# An antibody Fv against a DUF427 domain-containing protein

The starting design is an antibody Fv that sits across loops and strands of its target, a DUF427 domain-containing protein.

Starting design: VH: QVQLPESGPRLVKPSETLSLTCSVSGESFKKSEVLYTWIRQHPGKGLEWIGNIAGSGRTIYSPSLKTRLTISIDTSKNQFYLRLNSATAADTAVYYCARRVIQVDDDTGTPQYREVWGQGTTVTVSS VL: DIVMTQSPLSLPVTPGEPASISCRSSQSLSSSGGYSYLDWYLQKPGQSPQLLIYLASNRASGVPDRFSGSGSGTYFTLKISRVEAEDVGVYYCMQSLNGPRTFGQGTKVEIK

Target: MAKAMWNGQTVAESESFETVEGNIYFPEESVKREFLRPSSTSSSCPWKGQARYFTLLVDGQENPDAAWYYPDPKPAARSVKHHIAFWRGVEVSK

This is the structural model for those sequences.
């Protein structure tokens, strides 16, 4: 069971997940969407493709770009499509 | 225009409970976007944060007041409350309520704060 | 508790001149993403506090651009580029990092 927590709330929890480069990727349906807000931030990975980000907003506190995902991953990273990962102080455990 | 008037008894006897209500007017917000706060200011002193309550009902309290403090919300009345048990003269202060709304720009994802404070009400704890 | 220490505590000013107030925290207020959870407030005489700056450097709606905030980690500065008579009052910094919030002790700004 993987779990992501921030600001005292569970933002994602799933028995099913992917692990890539030590990061846990949660199925998008396991993420609480009320805590996600769009972000214009993007980044590029040579073998995963272009990452997009979400800002977390939980109980009146924001964490900009604290979640990322690959909407159209390159073939070597197809396993993370439809998955979301967390960083920037989000507590992730298995 | 958003208004946050505080109300409640202005004189409280020692050992009794200090109770205040903050009435919130204006538009409603999603639970994740809003935070309600109580602050006080002792005579001639600076601001002291008391605690807050989120739209979810989750609270955080000042450690020095935590054992006497309850903050609650009634969304049907658009009110949130401060209850401070076992009042002493040291609780004499002006009490403020405040609402913070954080809205994230749909295009850029950047947060924008909007914060409104009540006018403050003086509570005196005296025999 | 995160202790917030302001300097100076009293700041006499002349209208038209710049002013600067500092705020130090006992712990870093920076997130791993580079944001600093530090806000500035002004309490004008006889009024409730009002938010001036949030996240160290963002002006709140309606706040004049003569006000600016900067800093990161444990040291933050509020600057007024050209003080006006309406800027008198007590300025507070406040940390909003996880958990209980705390205010600085305040800086009283008044006309000389």

H: and L: mark the binder's heavy and light chains, each numbered sequentially, and target residues have no prefix. CDR-H1 meets R37, CDR-H2 gathers around D59, and CDR-H3 lies over L57 and E62. The light chain reaches Q61, E62, P64 and R88.

All structures and binding outcomes here are computed, not measured. Each candidate is built on and compared with the template, the best design so far.

## H:S32Y

What happens when a serine in CDR-H1 becomes tyrosine?

Result: H:S32Y is predicted to bind far more weakly. The serine hydrogen-bonds to R37 and the E34 backbone, while its own backbone pairs with that of G60. With tyrosine, no reliable binding arrangement emerges, perhaps because the ring cannot fit this small polar site.

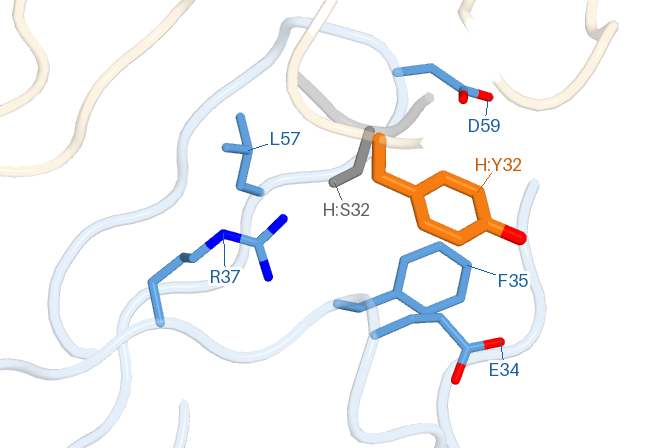
H:S32Y near E34, R37 and D59, with the old side chain gray, the new one orange and target residues blue. These views use one predicted model apiece and draw its polar contacts as dashes; some don't hold up in repeat predictions, and the text doesn't count them.

## H:E33Y/L:L55F

How do aromatic rings fare in CDR-H1 and CDR-L2?

Result: The predicted effect is strongly negative. In the template, H:E33 forms a salt bridge with R37 and rests against L57, while L:L55 touches E62. The candidate cannot be placed with confidence. Losing the charge pair is a plausible cause, though either ring could contribute.

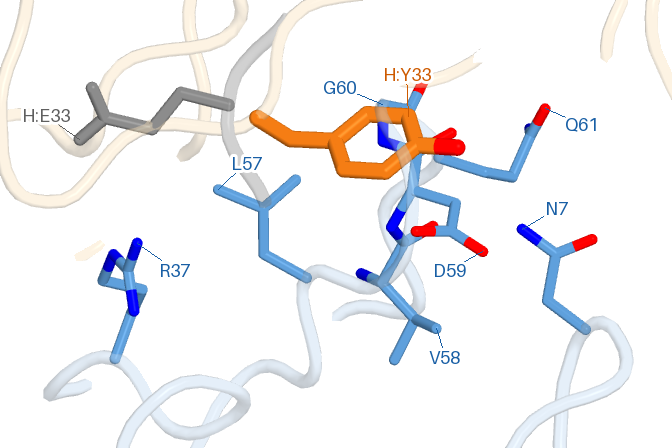
H:E33Y laid onto the template's pose, near R37 and L57.

## H:R58S/L:R101G

What if arginines in CDR-H2 and CDR-L3 give way to small residues?

Result: This is a much poorer predicted binder, with an uncertain pose. H:R58 normally makes a salt bridge with D59 and a hydrogen bond to the N7 backbone, and L:R101 bonds to Q61. Serine and glycine presumably lack the reach and charge to stand in.

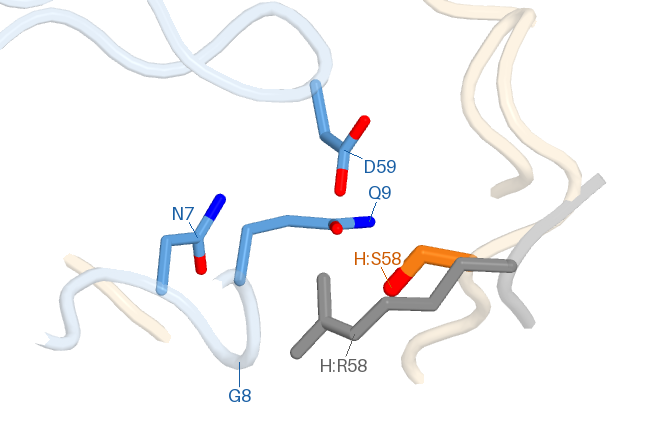
H:R58S beside N7, G8, Q9 and D59.

## H:S56I/H:V104E

What follows from making a CDR-H2 position nonpolar and a CDR-H3 position acidic?

Result: The pair is computed to be highly unfavorable. Isoleucine lacks the hydroxyl with which H:S56 bonds to D59, and glutamate replaces a valine lying against R37. An acid might seem suited to that arginine, but there is no dependable model to show such a pairing.

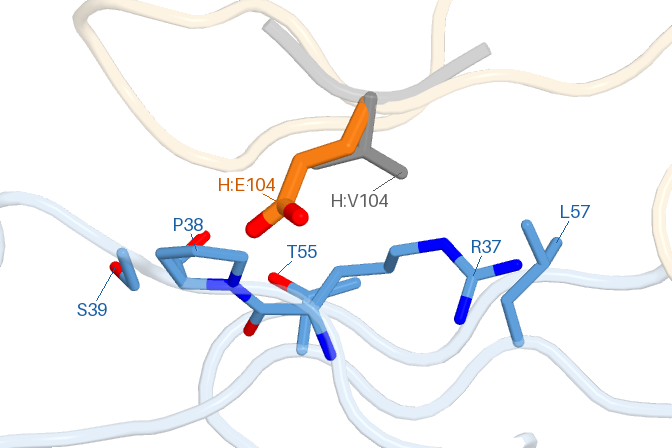
H:V104E superimposed on the template's pose, near R37, P38 and L57.

## H:I102N/L:S32K

How does the design respond to asparagine in CDR-H3 and lysine in CDR-L1?

Result: These replacements are predicted to diminish binding. H:I102 covers L57, G60, Q61 and E62, while L:S32 touches R88 and bonds to the G89 backbone. The new contacts are unresolved, but asparagine offers less nonpolar surface, and lysine may repel R88.

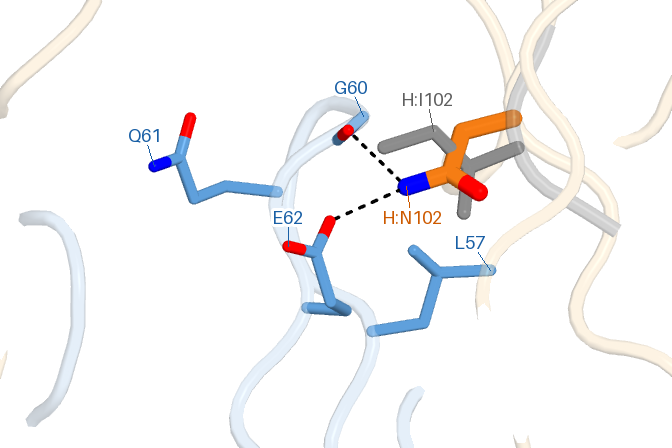
H:I102N with L57, G60, Q61 and E62.

## L:S32G

And if that CDR-L1 serine alone becomes glycine?

Result: Predicted binding is about the same, and the template stays. Glycine only grazes R88 and G89, giving up the serine's packing and hydrogen bond. Those contacts apparently add little, perhaps because water serves the target equally well here.

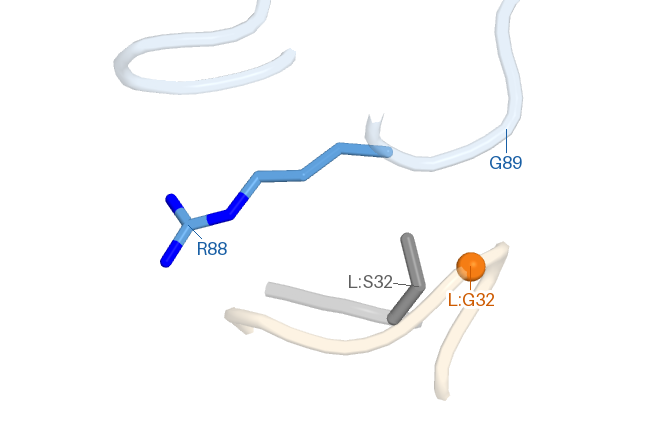
L:S32G next to R88 and G89.

## H:S56R/L:Y35F

What comes of an arginine in CDR-H2, together with one less hydroxyl in CDR-L1?

Result: The candidate is predicted to bind much more weakly, and its placement is unreliable. Phenylalanine could in principle keep the contact of L:Y35 with P64. Arginine complements D59 in charge, yet may be too long for the spot where H:S56 bonds to it.

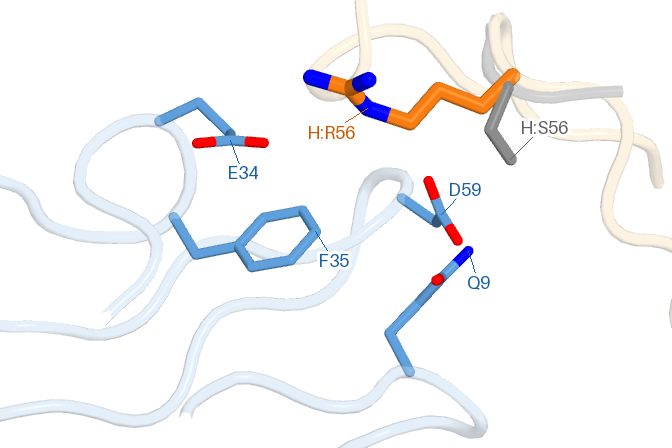
H:S56R among Q9, E34, F35 and D59.

## H:L35A/H:T108D

What about trimming a CDR-H1 leucine while adding an acid to CDR-H3?

Result: The predicted effect is negative. Alanine, like H:L35, only brushes D59 and G60, and aspartate keeps the backbone hydrogen bond from H:T108 to S40. H:R58 even gains contact with G8, so the contacts do not explain the decline.

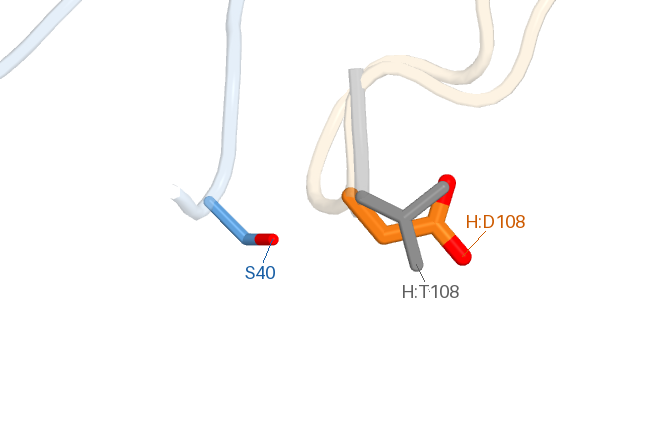
H:T108D beside S40.

## H:E33D/L:S31I

What if the CDR-H1 acid is shortened and a CDR-L1 serine becomes isoleucine?

Result: This candidate is predicted to bind more tightly and becomes the template. H:D33 retains the R37 salt bridge and L57 contact. L:I31 lies against R88, whereas the serine has no steady partner, and the L:G33 backbone now bonds to R88. Meanwhile L:S32 releases R88 and G89, and H:T108 loses its bond to S40.

Isoleucine may suit the hydrocarbon stretch of the arginine, and a shorter acid has less flexibility to lose on binding. Neither replacement can be credited alone.

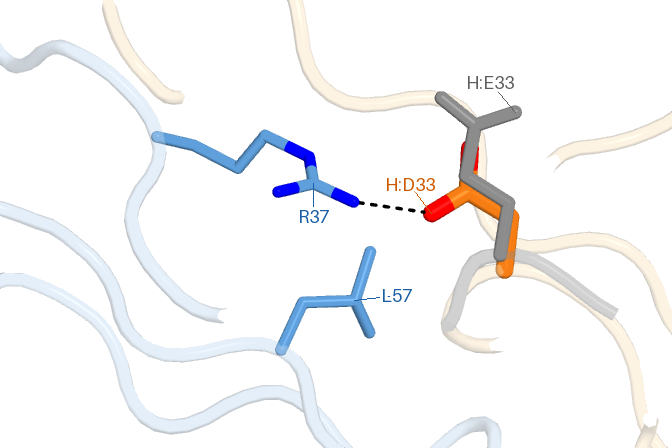
H:E33D with R37 and L57.

## H:K30R

Does exchanging one basic residue for another in CDR-H1 matter?

Result: The predicted effect is about neutral, and the replacement is not kept. Lysine and arginine both put positive charge near R37, so any repulsion probably persists.

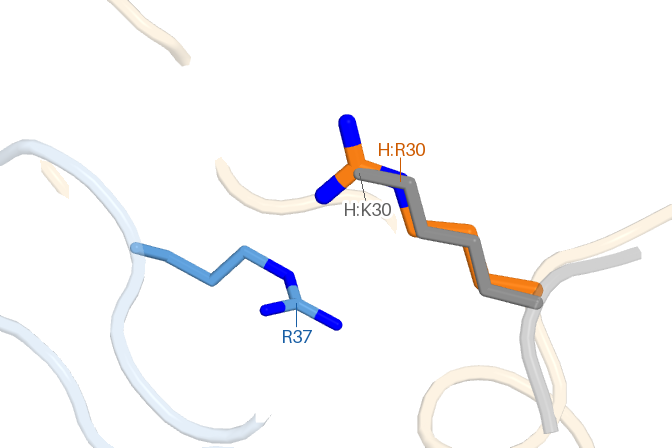
H:K30R near R37.

## H:S56G

What does glycine do in place of the CDR-H2 serine?

Result: H:S56G is computed to be unfavorable. The hydrogen bond to D59 disappears, and glycine makes no lasting contact. This lone replacement suggests that the hydroxyl is useful, although added loop flexibility could also matter.

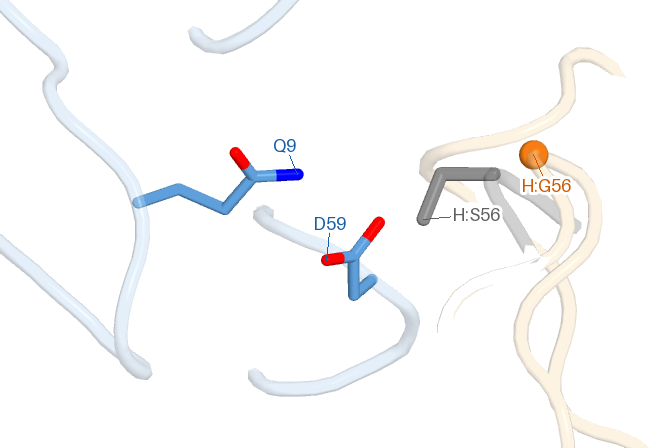
H:S56G with Q9 and D59.

## L:G33S/L:Y37F

How does CDR-L1 take to gaining one hydroxyl and losing another?

Result: The candidate is a far poorer predicted binder, without a trustworthy pose. In the template, the L:G33 backbone bonds to R88, while L:Y37 leans on Q61 and bonds to the E62 backbone. Phenylalanine cannot make the tyrosine's bond, and serine may disfavor a backbone shape that glycine allows.

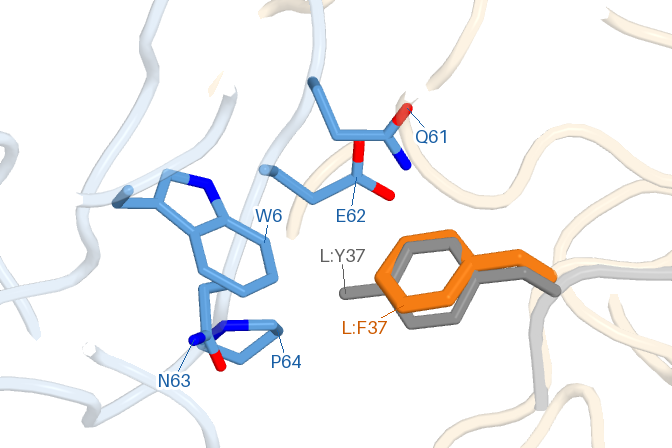
L:Y37F near Q61, E62 and P64.

## H:A54S/L:G34I

What if a CDR-H2 alanine gains a hydroxyl and a CDR-L1 glycine becomes isoleucine?

Result: Together they are predicted to diminish binding. H:S54 adds a hydrogen bond to the alanine's contact with D59, and L:I34 presses against R88, which glycine only skims. However, L:I31 and L:G33 lose R88, and L:L55 loses E62. The new contacts may displace more useful ones.

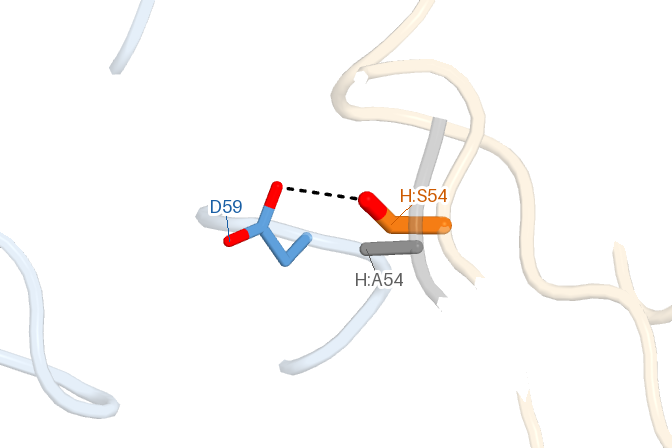
H:A54S beside D59.

## H:V34R/H:V104P

What happens when valines in CDR-H1 and CDR-H3 become arginine and proline?

Result: The predicted effect is sharply negative, and the complex is poorly defined. H:V34 hardly reaches D59 and G60, while H:V104 rests on R37. Arginine might crowd its own loop, and proline might bend CDR-H3 away from the target.

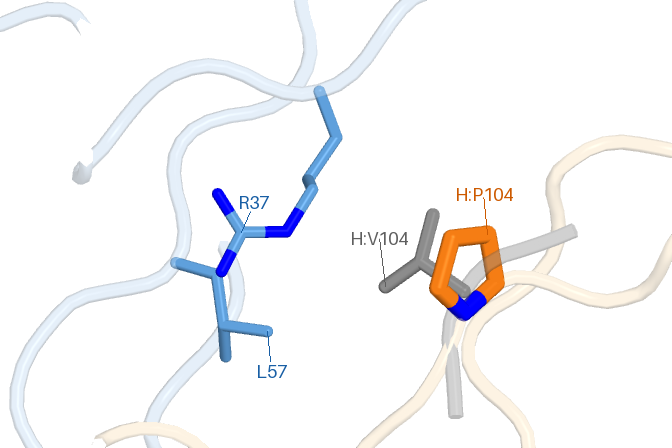
H:V104P laid onto the template's pose, with R37 and L57.

## H:G109I/L:Y37F

How does the CDR-L1 phenylalanine fare when paired with an isoleucine in CDR-H3?

Result: This candidate is predicted to bind more weakly. L:F37 lies against Q61 and E62 but lacks the bond to the E62 backbone. H:I109, like the glycine, makes only glancing contact, while H:V104 and H:D106 gain packing with P38. Both candidates carrying L:Y37F decline, which hints that the hydroxyl matters, though neither isolates it.

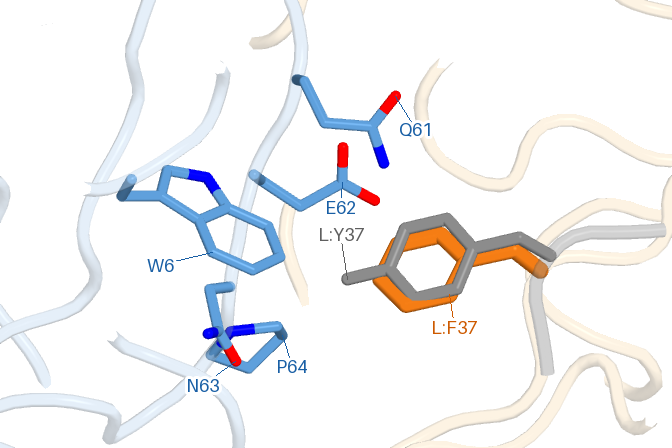
L:Y37F with W6, Q61, E62, N63 and P64.

## H:A54L/L:Y35M

What do leucine in CDR-H2 and methionine in CDR-L1 bring?

Result: The pair is computed to be unfavorable. H:L54 still meets D59 and L:M35 still meets P64. In addition, H:L35 gains contact with G60, and the H:S56 backbone bonds to D59. These contacts leave the outcome unexplained.

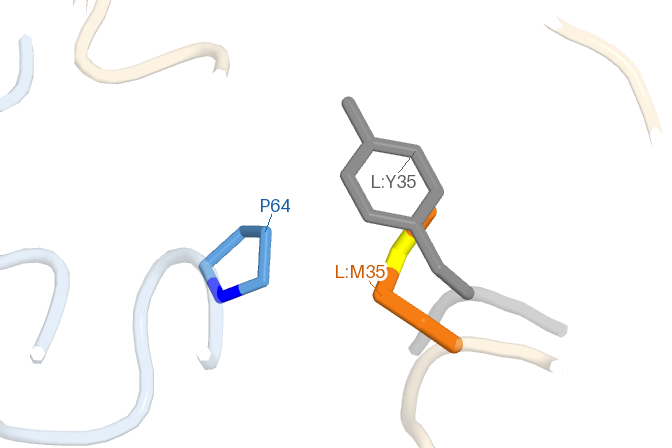
L:Y35M beside P64.

## H:P111T

What if the CDR-H3 proline becomes threonine?

Result: H:P111T is predicted to bind far more tightly and becomes the template. Threonine keeps the proline's packing against E62 and adds a hydrogen bond to it. H:V104 gains P38, while the contacts of H:I102 with G60, L:L55 with E62 and L:R101 with Q61 are lost. Proline cannot donate a hydrogen bond, so offering E62 a donor probably helps, and a freer backbone may too.

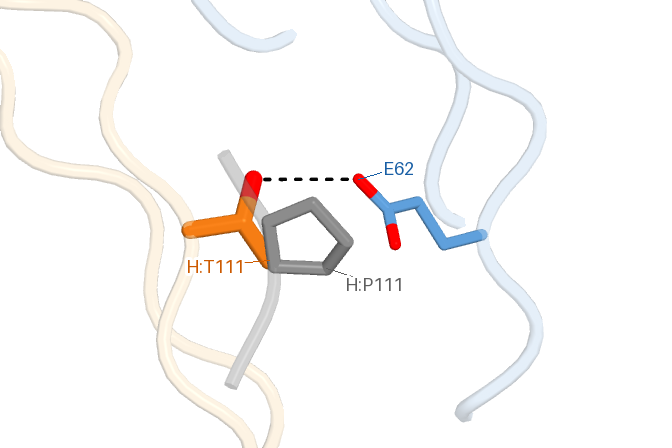
H:P111T beside E62.

## The design with H:E33D/H:P111T/L:S31I

The best design overall carries these three replacements. It is a far better predicted binder than the start, with a confidently modelled interface.

Final design: VH: QVQLPESGPRLVKPSETLSLTCSVSGESFKKSDVLYTWIRQHPGKGLEWIGNIAGSGRTIYSPSLKTRLTISIDTSKNQFYLRLNSATAADTAVYYCARRVIQVDDDTGTTQYREVWGQGTTVTVSS VL: DIVMTQSPLSLPVTPGEPASISCRSSQSLSISGGYSYLDWYLQKPGQSPQLLIYLASNRASGVPDRFSGSGSGTYFTLKISRVEAEDVGVYYCMQSLNGPRTFGQGTKVEIK

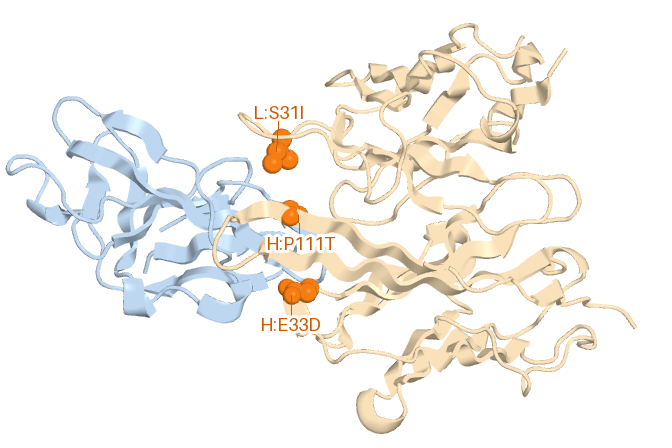
The final complex, with the target pale blue, the binder pale orange and side chains that differ from the start as orange spheres.

So what does this target want? The predictions favor hydrogen-bond donors around its acids: H:T111 and H:Y113 at E62, L:Y37 at the E62 backbone, and H:S56 and the positively charged H:R58 at D59. Single replacements support H:T111 and H:S56 most directly, along with a small residue at H:S32.

With less certainty, since the evidence comes from pairs, they favor an acid at H:D33 facing R37, and nonpolar side chains at H:I102 over L57, H:V104 against R37 and L:I31 against R88. H:K30 tolerates arginine, and L:S32 tolerates glycine in the starting design.

The predictions argue against bulk at H:S32 or H:S56, against removing the salt bridges to R37 and D59, and against adding a contact that displaces those of its neighbors.